# Designing a minibinder against a Sporichthya AMIN-like protein

The target is an AMIN-like domain-containing (lipo)protein from Sporichthya, possibly a single domain of it.

Target sequence: MPTTAARRRLAGLLTAVSLVAAGGLATEAVAAPAAPPSDTSPKVKTRNPSKIPRVVDARFGKHAQFDRVVFDLTGKASGYNVRYVSTLRQCGTGNKVTIPGKKFLSITLEPAQAHDNRGRDVYRGPGQNSTANPKLPTLRSMRMLCDFEGQVVFGLGLKRKAGFRVGTLSNPTRIYVDVAH

Starting binder: MIDYEKLTKEEKKEFLKQLKRVIKLLFKIAQLLNDDTKEGKEIKKAFKEMYKIYKEIKKAEEENQ

Predicted structure:
Amino acid sequence: MPTTAARRRLAGLLTAVSLVAAGGLATEAVAAPAAPPSDTSPKVKTRNPSKIPRVVDARFGKHAQFDRVVFDLTGKASGYNVRYVSTLRQCGTGNKVTIPGKKFLSITLEPAQAHDNRGRDVYRGPGQNSTANPKLPTLRSMRMLCDFEGQVVFGLGLKRKAGFRVGTLSNPTRIYVDVAH
Amino acid sequence: MIDYEKLTKEEKKEFLKQLKRVIKLLFKIAQLLNDDTKEGKEIKKAFKEMYKIYKEIKKAEEENQ
């Protein structure tokens, strides 16, 4: 399994490849940076894939006007529920989870699981016992809070209550969350 | 729990299904609340009580294997 440092380099490479792919000619190479998201309201998408997706990694990227976290999934995409919350909590105990940040997003991927059918961990990112600290302009930290009964939950610690957006990519299946600088 | 053990096999399955749903809902609600408010304290308490019941059932099932 790749180390945390290898995952950051991989996420950085993926981000760089996306920017470079726009840059074949001067006009195409000068693709305008994506605008930062401004909306802070909840983002919800319901999906019912025939096989439960597995969350296998989480990667970070700094962009010109936003920070991105990308969740790698197997198969088809899950649904999601992403919103600001007052308190991040670990689902085994209900106890508050403290991570670096001033404002907190809760990211629920559902249906999803971060383990195989034998209960073995398939998620290569920082799990429920560790906090990732990418220290990006807005995205300060992330922690997995839950992998319980078809939902996988992550908490993001942010510098401020930034606008955010959520999207889905395919080939391979990914769900991303962008938070404005 | 004593009353759970009196359920039929199908009733046990349905009880666990619904208990898991309640636990997931309480977790989502609890994240919207602070621990120092009356509502936050009560929702957290309800979550912990339902999760305790779930854990007791799973422990009893492991001991019967």
């Amino acid at each position: 399994m790749p180390t945390t440092a290898a995952r950051r380099r991989l996420a950085g490479l993926l981000t760089a490849v996306s920017l470079v792919a726009a840059g074949g000619l001067a006009t195409e190479a000068v693709a305008a940076p994506a605008a930062p998201p401004s909306d802070t309201s909840p983002k919800v998408k319901t999906r019912n894939p025939s096989k439960i997706p597995r969350v296998v990694d989480a990667r970070f990227g700094k962009h010109a006007q936003f920070d991105r976290v990308v969740f790698d999934l197997t198969g088809k995409a899950s649904g999601y529920n992403v919103r600001y919350v007052s308190t991040l909590r670990q689902c085994g105990t209900g106890n508050k989870v403290t991570i670096p940040g001033k404002k907190f997003l809760s990211i629920t991927l559902e249906p999803a699981q971060a383990h195989d059918n034998r209960g073995r961990d398939v998620y290569r990112g920082p799990g429920q016992n560790s906090t990732a600290n990418p220290k990006l302009p807005t995205l300060r930290s992330m922690r997995m809070l839950c992998d319980f009964e078809g939902q996988v939950v992550f908490g993001l610690g942010l510098k401020r209550k930034a606008g955010f957006r959520v999207g889905t990519l395919s080939n391979p299946t990914r769900i991303y969350v962008d938070v404005a600088h | 729990m004593i009353d759970y053990e009196k359920l039929t096999k199908e009733e046990k399955k349905e009880f666990l299904k619904q208990l898991k749903r309640v636990i997931k809902l309480l977790f989502k609600i609890a994240q919207l609340l602070n621990d120092d408010t009356k509502e936050g304290k009560e929702i957290k308490k309800a979550f912990k009580e339902m999760y305790k019941i779930y854990k007791e059932i799973k422990k009893a099932e492991e001991e019967n294997q």

Every structure and binding outcome here is computed, not measured.

## Q31D

Problem: After Q31D, is the binder predicted to bind more or less avidly?

Solution: Far less avidly, with no reliable pose. Gln31, in the binder's first helix, packs against the target's Val85 and Arg89 and hydrogen-bonds to Ser106 and the Arg89 backbone. Aspartate is shorter and charged, and probably cannot replace those contacts.

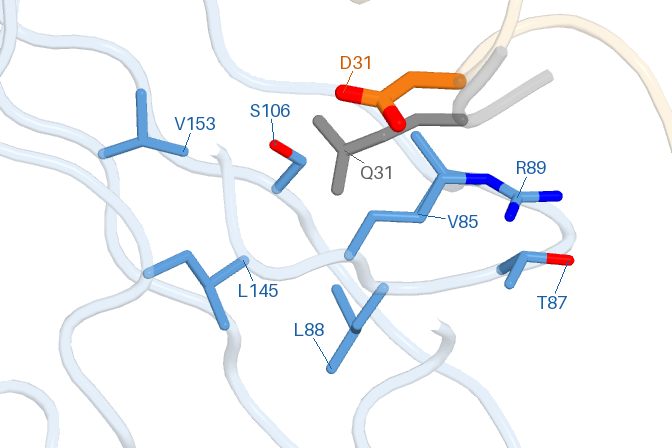
Q31D laid onto the earlier pose near target Val85, Arg89 and Ser106, with the old side chain gray, the new one orange and target residues blue. Each close-up shows one of several predicted models, with close polar atoms joined by dashes; the description keeps to bonds found in a majority of the models.

## F27M

Problem: If built, would the F27M variant be expected to beat the baseline?

Solution: Probably not; it falls far short and finds no trustworthy pose. Phe27, also in the first helix, rests against the target's Arg89, Cys91 and Val153. Methionine is hydrophobic too, but may lack the flat, rigid face this spot needs.

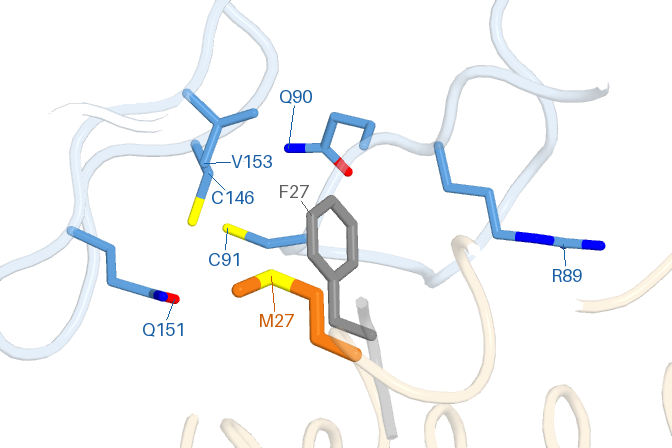
F27M beside target Arg89, Cys91 and Val153.

## L32E

Problem: Weaker or stronger in prediction: the binder with L32E?

Solution: Much weaker, with the pose uncertain. Leu32, at the end of the first helix, hydrogen-bonds to the target's Ser86 through its backbone. Glutamate could do the same, so the contacts don't explain the loss.

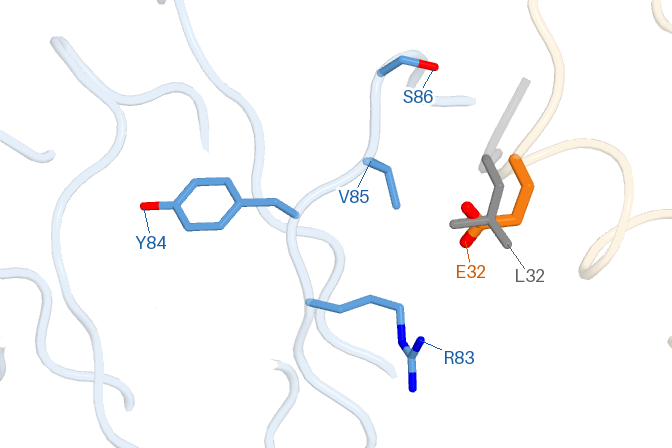
L32E near target Arg83, Val85 and Ser86.

## L33V

Problem: Does L33V raise or lower predicted binding?

Solution: It lowers it sharply, leaving no dependable pose. The backbone of Leu33, in the binder's loop, hydrogen-bonds to the target's Thr87 and Arg89. Valine branches close to the backbone and may disfavor the shape those bonds require.

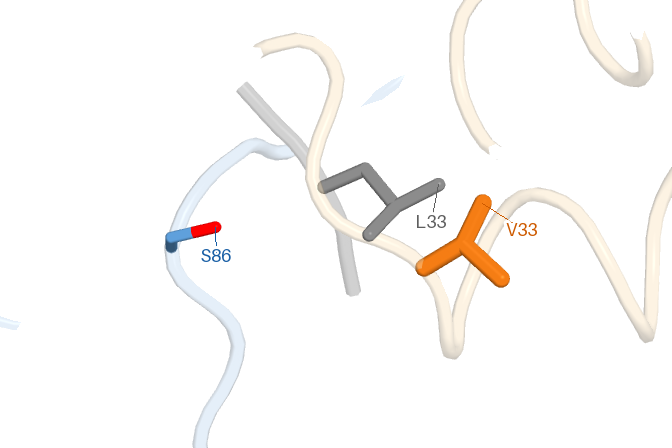
L33V near target Ser86.

## F27R

Problem: Would a binder carrying F27R be expected to outdo the baseline?

Solution: Probably not; it trails badly, without a credible pose. Arginine replaces the ring that lies against the target's Arg89, Cys91 and Val153. Like charge near Arg89 may hurt, but neutral methionine also fails, suggesting that losing the ring matters.

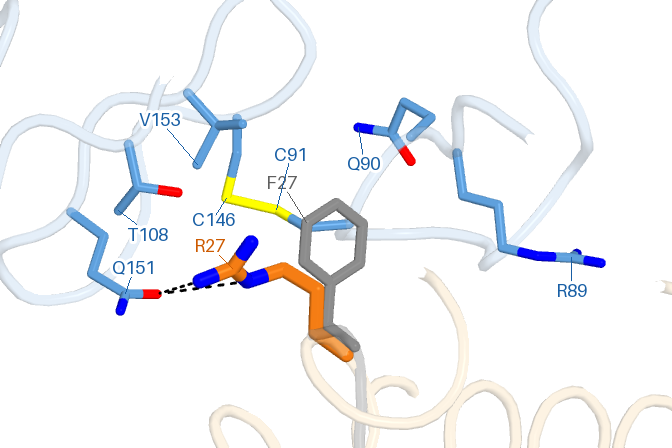
F27R among target Arg89, Cys91 and Val153.

## Q31K

Problem: Is the modelled binding weaker or stronger with Q31K?

Solution: Much weaker, and no convincing pose emerges. Lysine brings a positive charge where Gln31 meets the target's Val85 and Arg89. Since aspartate also fails, this position seems to reject either charge.

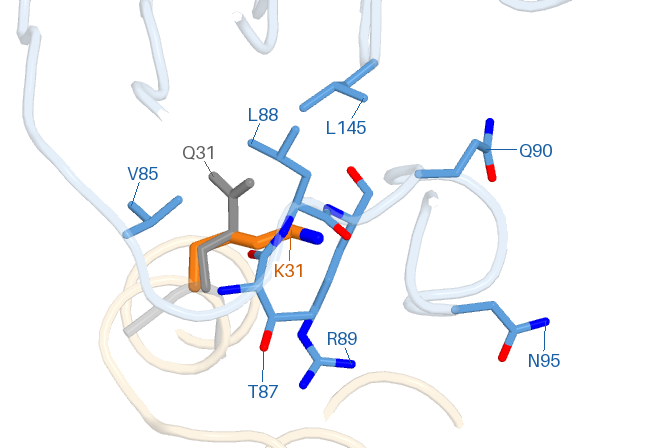
Q31K laid onto the earlier pose near target Val85, Thr87 and Arg89.

## A30M

Problem: After A30M, is the binder predicted to hold on more or less tightly?

Solution: Less tightly. Ala30, in the first helix, touches the target's Arg89 and hydrogen-bonds to it through its backbone. Methionine keeps the packing and reaches Gly94, but loses the bond.

Elsewhere, the binder's Asp35 gains a salt bridge to target Lys96, while its Phe27 leaves Val153 and its Lys24 stops packing on Phe148 and Glu149. The extra bulk probably shifts the helix.

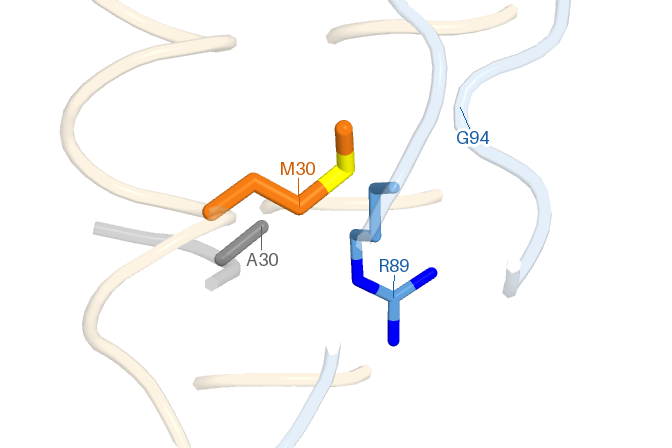
A30M beside target Arg89 and Gly94.

## Q31M

Problem: If built, would the Q31M variant be expected to beat the baseline?

Solution: Most likely, yes. Methionine gives up glutamine's hydrogen bonds to the target's Ser106 and Arg89, but packs against Val85, Thr87, Arg89 and Ser106 and keeps the backbone bonds to Ser86 and Thr87. The binder's Phe27 also gains contact with target Gln90.

A long, uncharged side chain seems to suit this spot, with packing worth more than the polar tip. Q31M joins the baseline.

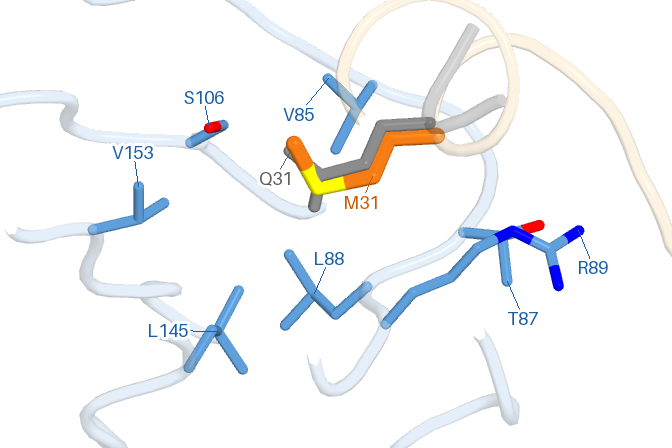
Q31M among target Val85, Thr87, Arg89 and Ser106.

## K44L

Problem: Weaker or stronger in prediction: the binder with K44L?

Solution: Much weaker. Lys44, in the second helix, sits near the target's like-charged Arg89, but packs on Gly94 and Asn95 and hydrogen-bonds to the latter. Leucine removes the charge and touches Arg89 and Gly94, yet loses Asn95. The binder's Ala30 also loses its backbone bond to Arg89. Those losses apparently outweigh any relief from repulsion.

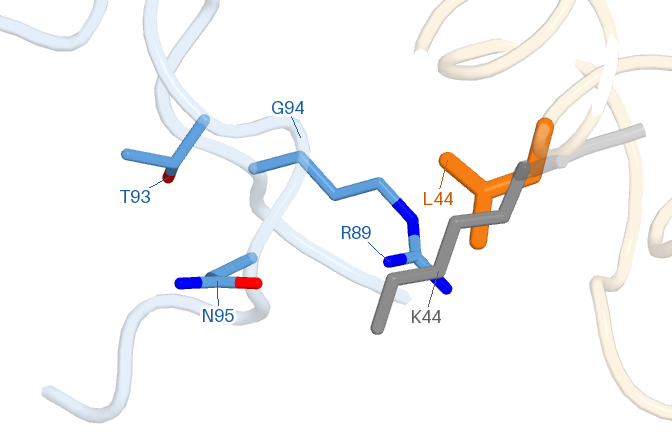
K44L near target Arg89, Gly94 and Asn95.

## F47S

Problem: After F47S, is the binder predicted to bind more or less avidly?

Solution: Far less avidly, with no reliable pose. Phe47, in the second helix, covers the target's loop at Cys91, Thr93 and Gly94. Serine is probably too small to cover that surface.

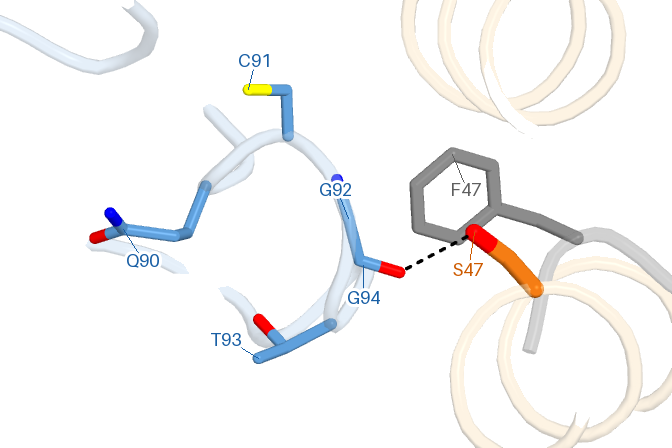
F47S beside target Cys91, Thr93 and Gly94.

## K24F

Problem: Would the K24F variant be expected to outperform the baseline?

Solution: Probably not; it falls far short. Lys24, in the first helix, forms a salt bridge with the target's Glu110, hydrogen-bonds to the Glu149 backbone and packs on Phe148, Glu149 and Gln151. Phenylalanine packs on Cys146, Phe148 and Gln151 but makes neither polar link.

The binder's loop also loses hydrogen bonds to target Thr87 and Arg89. The acidic patch around Lys24 appears to need a positive partner.

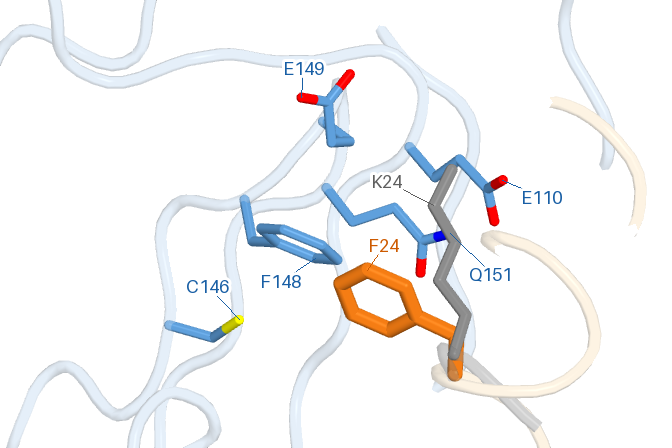
K24F among target Glu110, Phe148, Glu149 and Gln151.

## F47Y

Problem: Is the modelled binding weaker or stronger with F47Y?

Solution: Stronger. Tyrosine keeps the ring against the target's Cys91 and Gly94, trades contact with Thr93 for Gly92, and hydrogen-bonds to the Gly92 backbone. Glycine leaves its backbone accessible, and a hydroxyl carried on a ring can plausibly reach it where serine's cannot. F47Y is carried forward.

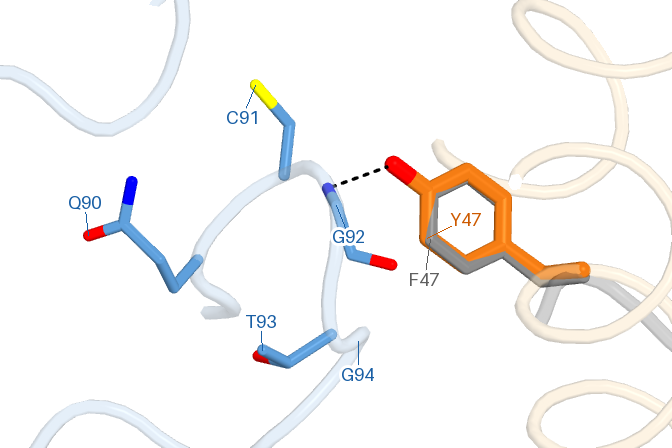
F47Y against target Cys91, Gly92 and Gly94.

## F27Y

Problem: Does F27Y raise or lower predicted binding?

Solution: Apparently neither. Tyrosine retains the ring's contacts with the target's Arg89, Cys91, Cys146 and Val153 and adds a hydrogen bond to the Arg89 backbone. It loses target Gln90, however, and the binder's Met31 leaves Ser106. Alongside methionine and arginine, this suggests the ring is what counts. Phe27 stays.

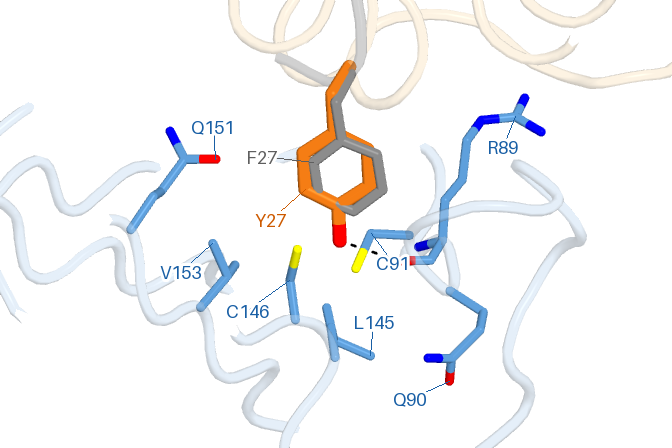
F27Y among target Arg89, Cys91, Cys146 and Val153.

## K28M+N34P

Problem: If built, would K28M+N34P be expected to beat the baseline?

Solution: Most likely, yes. Lys28, in the first helix, has no lasting target contact, whereas methionine packs on Arg83. In the binder's loop, Asn34 hydrogen-bonds to target Thr87, whereas proline rests on Ser86.

The binder's Asp35 gains a backbone bond to target Thr87 and contact with Lys96. Its Ala30 stops packing on Arg89, its Leu33 loses a bond to Arg89, and its Met31 leaves Ser106.

Methionine may suit Arg83 better than a like charge does, and proline may stiffen the loop, but neither swap can be credited alone. Both enter the baseline.

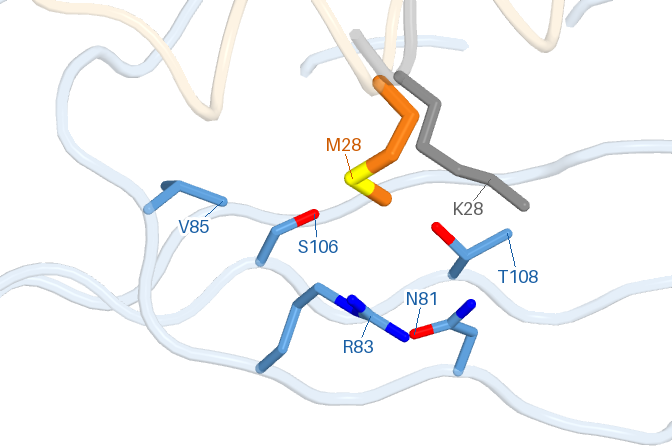
K28M near target Arg83, Val85 and Ser106.

## I23L

Problem: Weaker or stronger in prediction: the binder with I23L?

Solution: Neither. From the first helix, isoleucine and leucine both pack against the target's Phe148. They match in size and greasiness, and branching seems to matter little here. Ile23 stays.

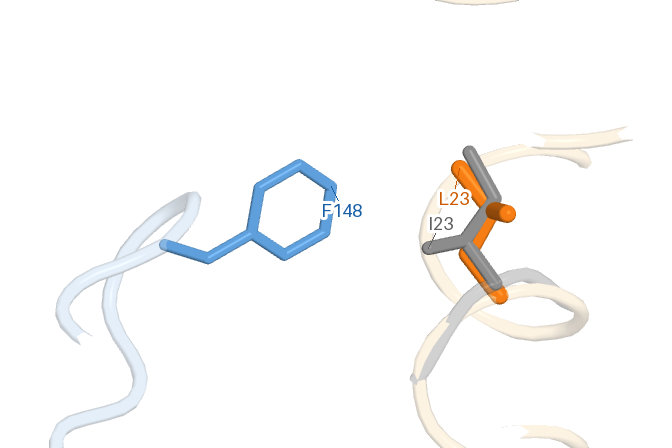
I23L beside target Phe148.

## G40K+K44R

Problem: After G40K+K44R, is the binder predicted to bind more or less avidly?

Solution: Far less avidly, with no trustworthy pose. In the second helix, Gly40 only grazes the target's Arg89, while Lys44 packs on Arg89 and Gly94 and hydrogen-bonds to Asn95. The pair adds bulk and positive charge near Arg89, which may crowd or repel it, though the blame cannot be pinned on either swap.

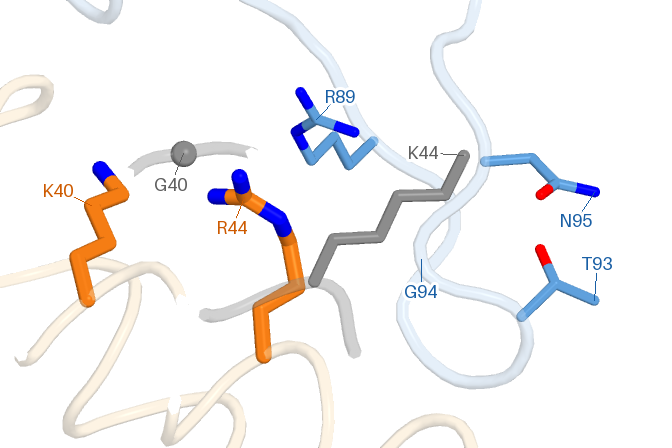
G40K+K44R near target Arg89, Gly94 and Asn95.

## What this target wants from a binder

The best design carries K28M+Q31M+N34P+F47Y. It has a confidently modelled interface and is predicted to bind far better than the starting binder.

Final binder: MIDYEKLTKEEKKEFLKQLKRVIKLLFMIAMLLPDDTKEGKEIKKAYKEMYKIYKEIKKAEEENQ

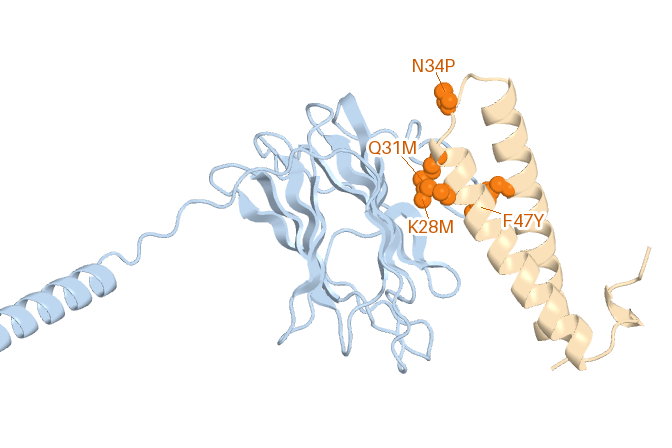
The whole final complex, with the target pale blue, the binder pale orange and the changed side chains as orange spheres.

The predictions favor aromatic rings at two binder positions: phenylalanine or tyrosine at 27, against the target's Arg89, Cys91 and Val153, and preferably tyrosine at 47, bonding to the Gly92 backbone. Position 31 does best with long, uncharged methionine beside target Val85, Thr87 and Arg89.

Around the target's Phe148, they favor a hydrophobic side chain at binder position 23 and lysine at 24, which pairs with Glu110. The binder's Lys20, Tyr51 and Tyr54 also contact this region, though they are never varied.

The binder's backbone from Ala30 to Asp35 grips the target's Ser86, Thr87 and Arg89. Here the predictions favor keeping small Ala30, Leu32 and Leu33, with Met28 and Pro34 supported as a pair. In the second helix, they favor keeping Lys44 for its reach to target Asn95.

The changes to avoid, by these predictions, are removing either ring, putting a charge at 31, enlarging Ala30, replacing Lys24 or Lys44 with a hydrophobic residue, and crowding more positive charge around the target's Arg89.